# Editing a minibinder against a YbjN domain

The target is a YbjN domain-containing protein from an unclassified Sphingomonas.

Target sequence: MSWFRITAMAAVATACALPAAAQTINVRDPELVAELLRKEGYQAKVDEKKEGEDPVITSAAAGSTFGIYFYNCEKGKNCQSVQFYAGFQKPKMDLARANAWNRDKRFGRAYIDKDGDAALEMDVNVEPGGMPRELFADSLNIWSDLIGEFRTRVYAAE

Starting binder: QFVFDDSVDLEEVLESEDAFEEYMEEQAERGDEDGKAFLAGNPEEIQEMYENFLLVMKRKKER

All structures and binding effects here are model predictions, so experiments might show something different.

## F4I and K60E

Would this mutant lose its grip on the target?

Prediction: No, its grip stays about the same. Loop residue 4 gives up Phe4's packing around target Thr58. In helix 3, Lys60 pairs with target Asp47, whereas Glu60 faces that like charge but bridges to target Lys49, perhaps compensating. The starting binder remains the working design.

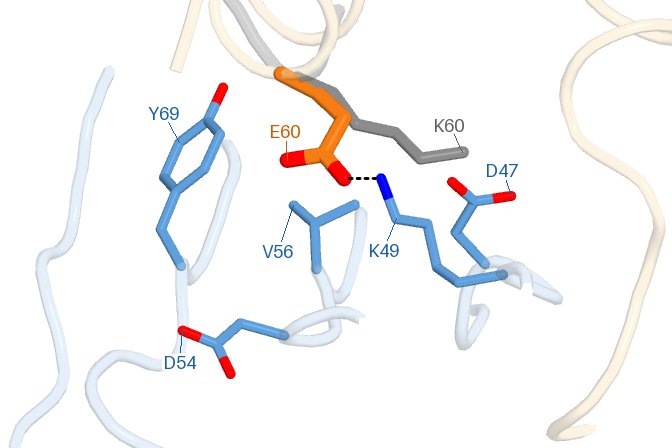
K60E near target Asp47 and Lys49, with the old side chain gray, the new one orange and target residues blue. Only one of the repeated predictions is pictured each time, with dashes for its possible hydrogen bonds; the text counts only contacts that most of the models share.

## L10R and K58L

How does binding shift, if at all?

Prediction: Sharply downward, with no reliable placement of the binder. Leu10 in helix 1 normally rests against target Lys45, which could repel arginine, and leucine cannot reproduce Lys58's salt bridge to target Asp115. Either edit could be responsible.

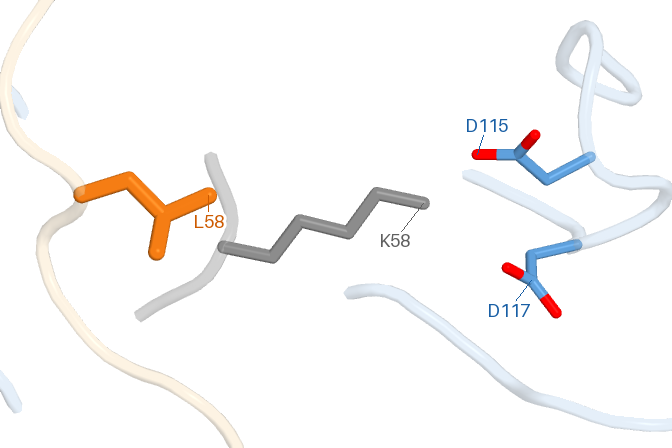
K58L laid onto the earlier pose, beside target Asp115 and Asp117.

## D6V and E51K

Should we consider this mutant a downgrade?

Prediction: No, essentially a lateral move, and it is not kept. Loop residue Asp6 only grazes the target, and valine makes no lasting contact. Lys51 still touches target Gln89 but lacks Glu51's salt bridge to target Lys90, which therefore seems dispensable.

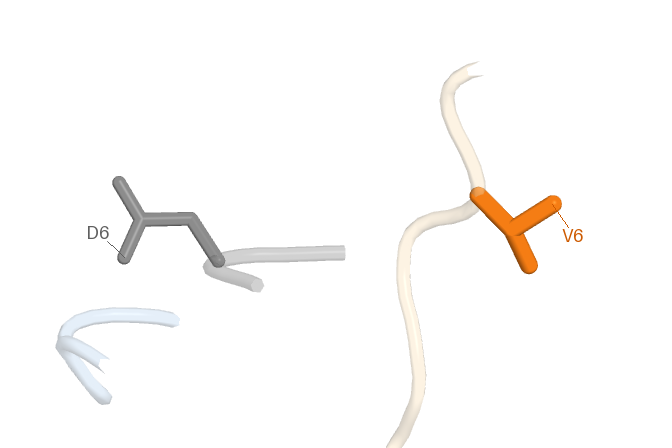
D6V, with the old binder laid onto the new pose and no target residue close enough to draw.

## E51S and R59V

Does this pair cost us any binding?

Prediction: Yes, a great deal, and the pose becomes uncertain. Position 51 has already tolerated a change, so suspicion falls on helix 3's Arg59. It lies against target Tyr69 and Tyr85, hydrogen-bonds to target Gln83 and Tyr111, and pairs with target Glu121. Valine has neither the reach nor the charge.

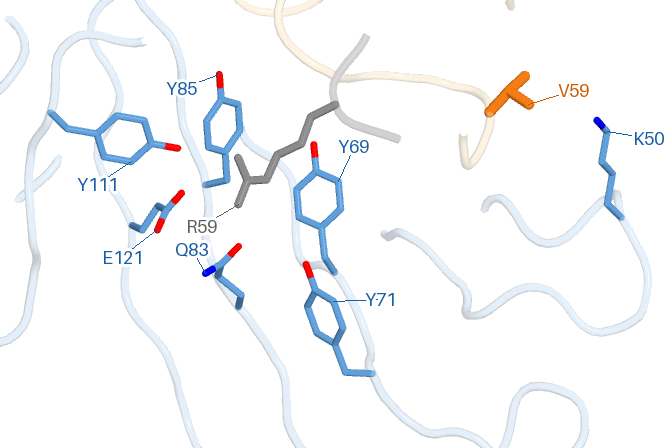
R59V laid onto the earlier pose, among target Tyr69, Gln83, Tyr85, Tyr111 and Glu121.

## M49H and N52L

What verdict would you give these edits?

Prediction: Strongly unfavourable, with no trustworthy pose. Met49 bonds to target Thr65 through backbone, while Asn52 hydrogen-bonds to the backbone of target Thr65 and Gly87. Leucine's side chain cannot make those bonds, a plausible cause, though His49 may contribute.

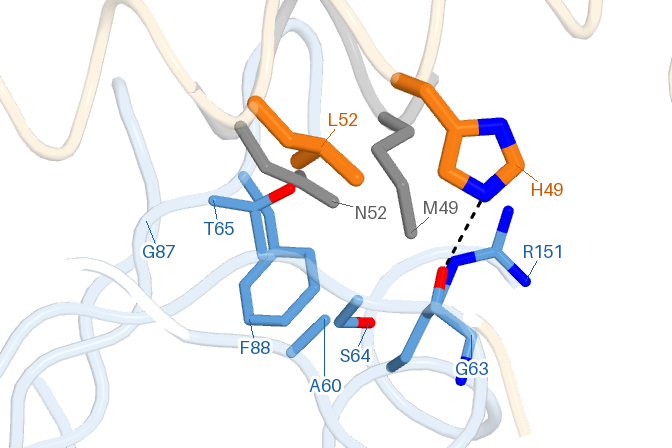
N52L and M49H near target Ser64, Thr65 and Gly87.

## K60A

Would this mutant loosen its hold?

Prediction: No, its hold is much the same. Ala60 loses the salt bridge to target Asp47 but still touches target Val56 and gains a backbone hydrogen bond to target Lys49. The charge looks optional, though the working design keeps Lys60.

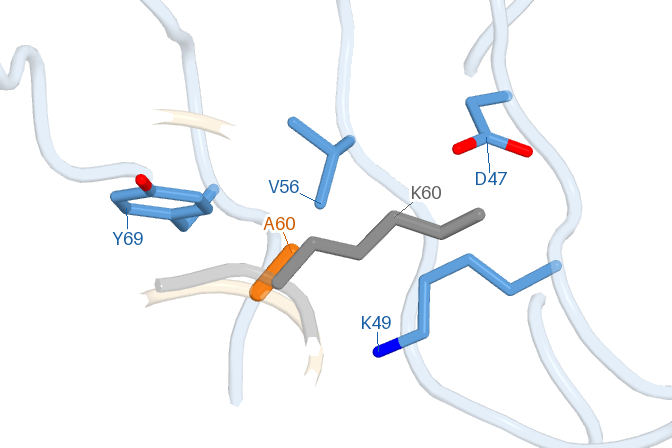
K60A beside target Asp47, Lys49 and Val56.

## V56N

Which way does binding move, if it moves?

Prediction: Far downward, leaving no dependable pose. The binder's Val56, in helix 3, sits on the strand formed by target Thr65, Phe66 and Gly67. Asparagine is similar in size but polar, and probably sheds water there without finding replacement hydrogen bonds.

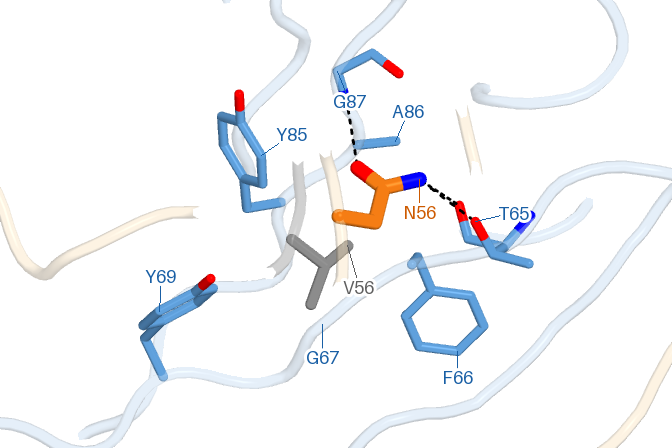
V56N over target Thr65, Phe66 and Gly67.

## D6S and N52Q

Is this a step down from the working design?

Prediction: Yes, a downgrade, with an uncertain pose. Position 6 has already accepted valine, so N52Q is the likelier cause. Glutamine retains the amide, but its extra carbon may misalign the bonds to the target backbone.

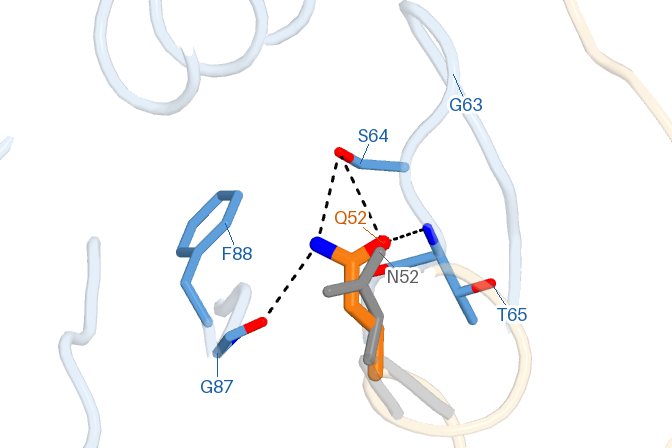
N52Q near target Thr65 and Gly87.

## Q27G and R30M

Do we pay for these edits in binding?

Prediction: No, we gain, and this becomes the working design. Neither original helix 1 residue holds a lasting contact. Now Gly27 brushes target Gln43, and Met30 lies against target Arg38, which might repel an arginine. The binder's Tyr23 also settles onto target Gln43 and Lys45 as Phe4 withdraws. We cannot separate the two edits' contributions.

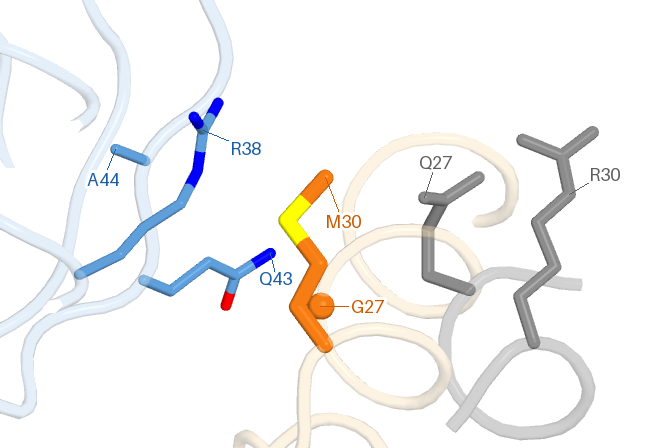
R30M and Q27G near target Arg38 and Gln43, with the old binder laid onto the new pose.

## Y23F and V56I

How would you judge this pair?

Prediction: Favourable; binding goes up, and both edits are carried forward. Phe23 loses tyrosine's hydrogen bond to the backbone of target Ser59 but retains its packing on target Gln43, Lys45, Thr58 and Ser59. Ile56 adds target Thr65 to valine's contacts with target Phe66 and Gly67. Both sites seem to suit nonpolar packing, though either edit could supply the gain.

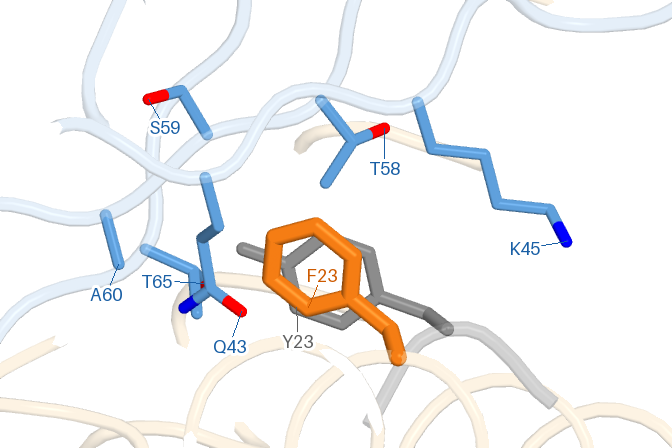
Y23F against target Gln43, Lys45, Thr58 and Ser59.

## E26G and F53V

Would this mutant's grip weaken?

Prediction: Yes, greatly. Glu26 only skims target Gln43, and glycine loses even that. In helix 3, Phe53 reaches target Thr58, while the smaller valine touches target Thr65 instead. Losing the ring may hurt, and glycine may also destabilize helix 1.

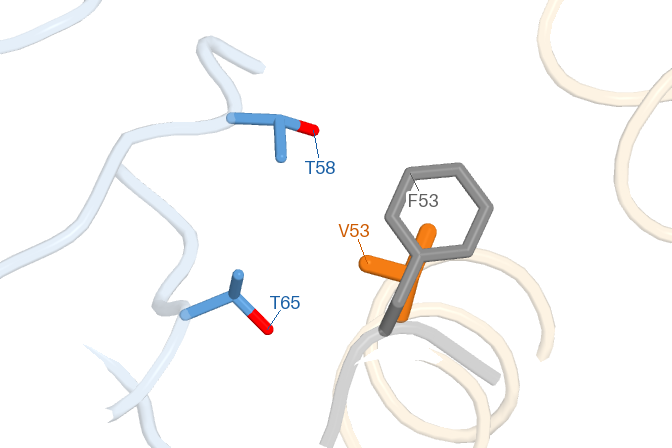
F53V beside target Thr58 and Thr65.

## D32T

Can you tell how binding shifts?

Prediction: It shifts upward, and Thr32 joins the working design. In the loop after helix 1, Asp32 merely touches target Gln43. Threonine keeps that contact and adds a hydrogen bond, probably explaining the gain, while Phe23 extends to target Ala44.

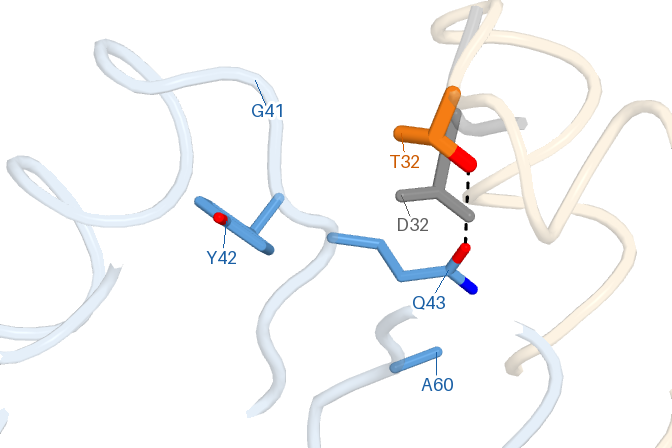
D32T beside target Gln43.

## D5R and M57K

Does this mutant count as a downgrade?

Prediction: No, a sideways move, and it is set aside. Loop residue Asp5 has no lasting partner, whereas Arg5 pairs with target Asp117. Lys57 loses methionine's faint contact with target Thr58. The new bridge may be too exposed to water to matter.

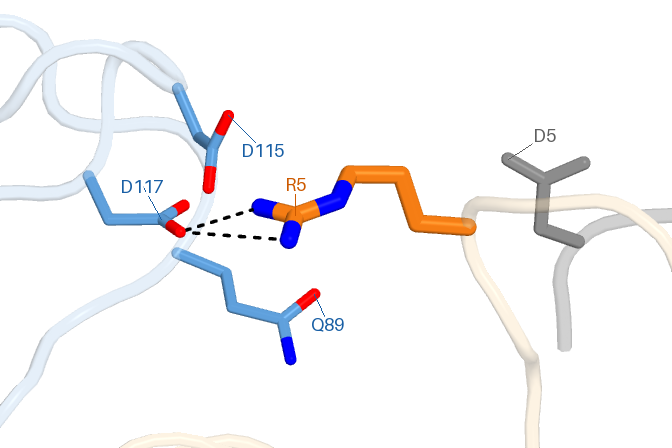
D5R near target Asp115 and Asp117.

## F20T and R59E

Is any binding sacrificed here?

Prediction: Yes, much is lost, and no credible pose emerges. Phe20 only grazes target Thr65, though it may support the binder's fold. Glu59 would bring a negative charge to target Glu121, arginine's former partner. Both mutants lacking Arg59 fare badly, although each carries another edit.

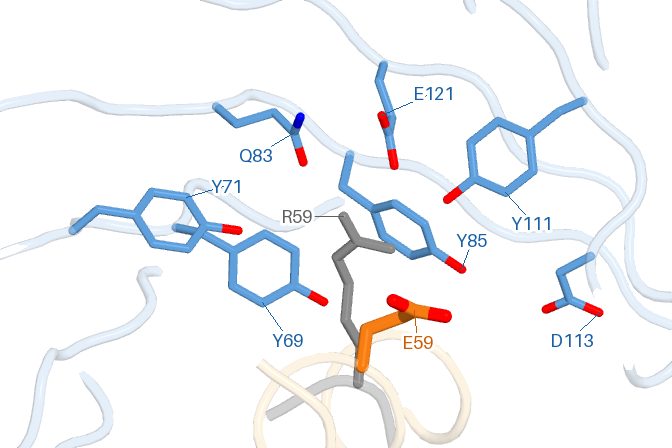
R59E among target Tyr69, Tyr85, Tyr111 and Glu121.

## E48D and L54Q

What is your verdict on this mutant?

Prediction: Neutral; binding is about flat, and neither edit stays. In helix 3, the shorter Asp48 loses glutamate's salt bridge to target Arg151, while Gln54 turns leucine's slight contact with target Gln89 into a hydrogen bond. These effects may cancel, or both may be small.

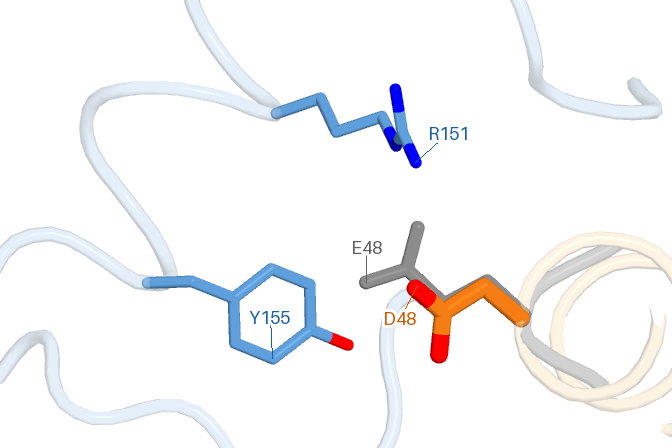
E48D near target Arg151 and Tyr155.

## D5R and K60A

Would combining these loosen the grip?

Prediction: No, it is roughly unchanged, and the working design stands. Arg5 again bridges to target Asp117, and Ala60 gives up the bridge to target Asp47. With the earlier mutants, this suggests that neither charge pair counts for much.

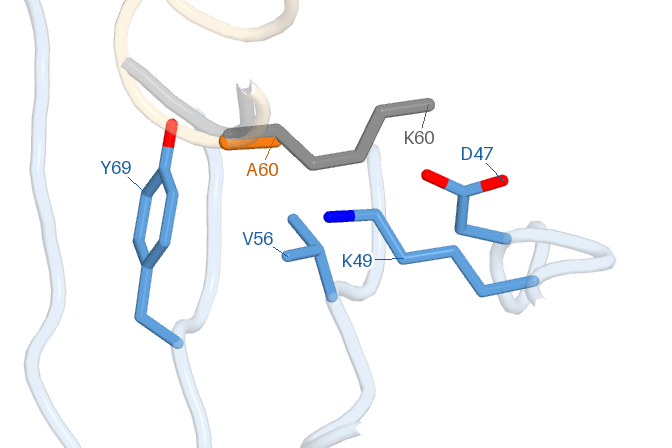
K60A near target Asp47, Val56 and Tyr69.

## G35M and L55N

Where does binding go with these edits?

Prediction: Downward. Met35 in helix 2 loses glycine's backbone hydrogen bond to target Gln43, and Thr32's bond there disappears too. Asn55 hydrogen-bonds to target Gly87, Gln89 and Asp117 but loses leucine's packing on target Phe88. Crowding at 35 or polarity at 55 could explain the decline.

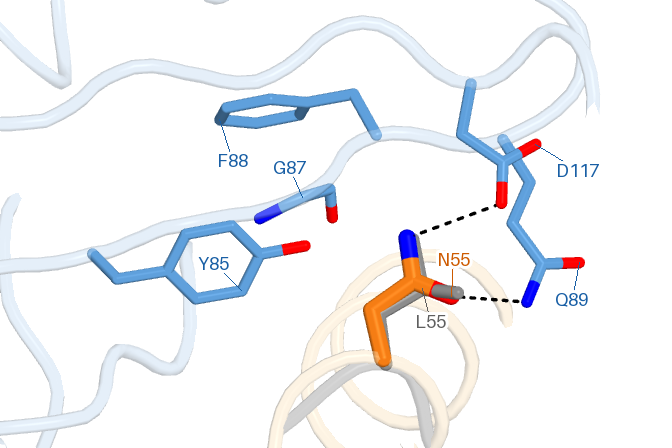
L55N near target Gly87, Phe88, Gln89 and Asp117.

## E48I and M49L

Should this mutant rank below the working design?

Prediction: Yes, far below. Ile48 cannot pair with target Arg151, and Leu49 loses methionine's contacts with target Gly63 and Thr65. The binder shifts, breaking Met30's contact with target Arg38. Earlier mutants tolerate losing the Arg151 bridge, so Leu49 or isoleucine's branched, nonpolar shape is more suspect.

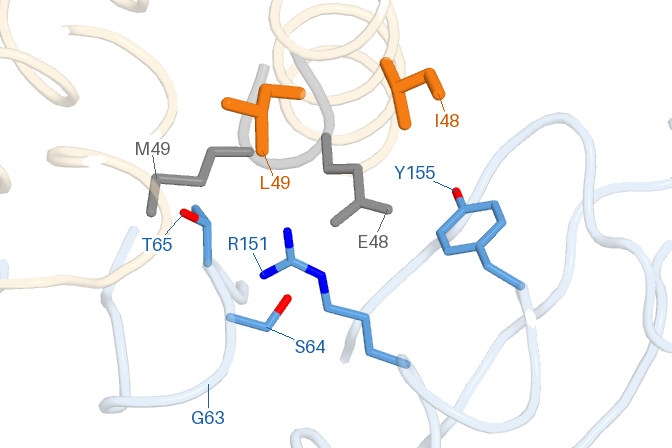
M49L and E48I near target Gly63, Thr65, Arg151 and Tyr155.

## What the target wants

The best design carries Y23F, Q27G, R30M, D32T and V56I. It is predicted to bind far better than the start, with a confidently modelled interface.

Final binder: QFVFDDSVDLEEVLESEDAFEEFMEEGAEMGTEDGKAFLAGNPEEIQEMYENFLLIMKRKKER

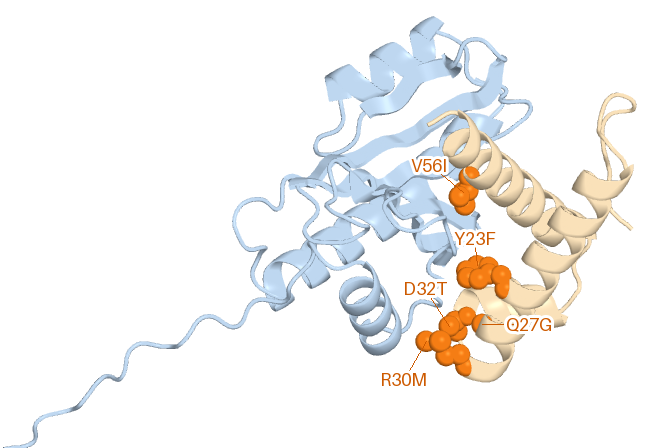
The final complex, with the target pale blue, the binder pale orange and side chains changed from the start as orange spheres.

Along helix 3, the predictions favor a short amide, Asn52, for the target backbone, a nonpolar residue such as Ile56 over target Thr65 to Gly67, and Arg59 reaching among the target's tyrosines to Glu121. They also support keeping Met49, Phe53, Leu55 and Lys58, though these are tested only in paired edits.

Around target Gln43, they favor aromatic Phe23, small Gly27 and Gly35, uncharged Met30 against target Arg38, and hydrogen-bonding Thr32.

Salt bridges from binder positions 5, 51 and 60 appear to matter little. The predictions argue against asparagine at 56 and, less directly, against lengthening Asn52, removing its amide, or replacing Arg59 with a short or acidic side chain.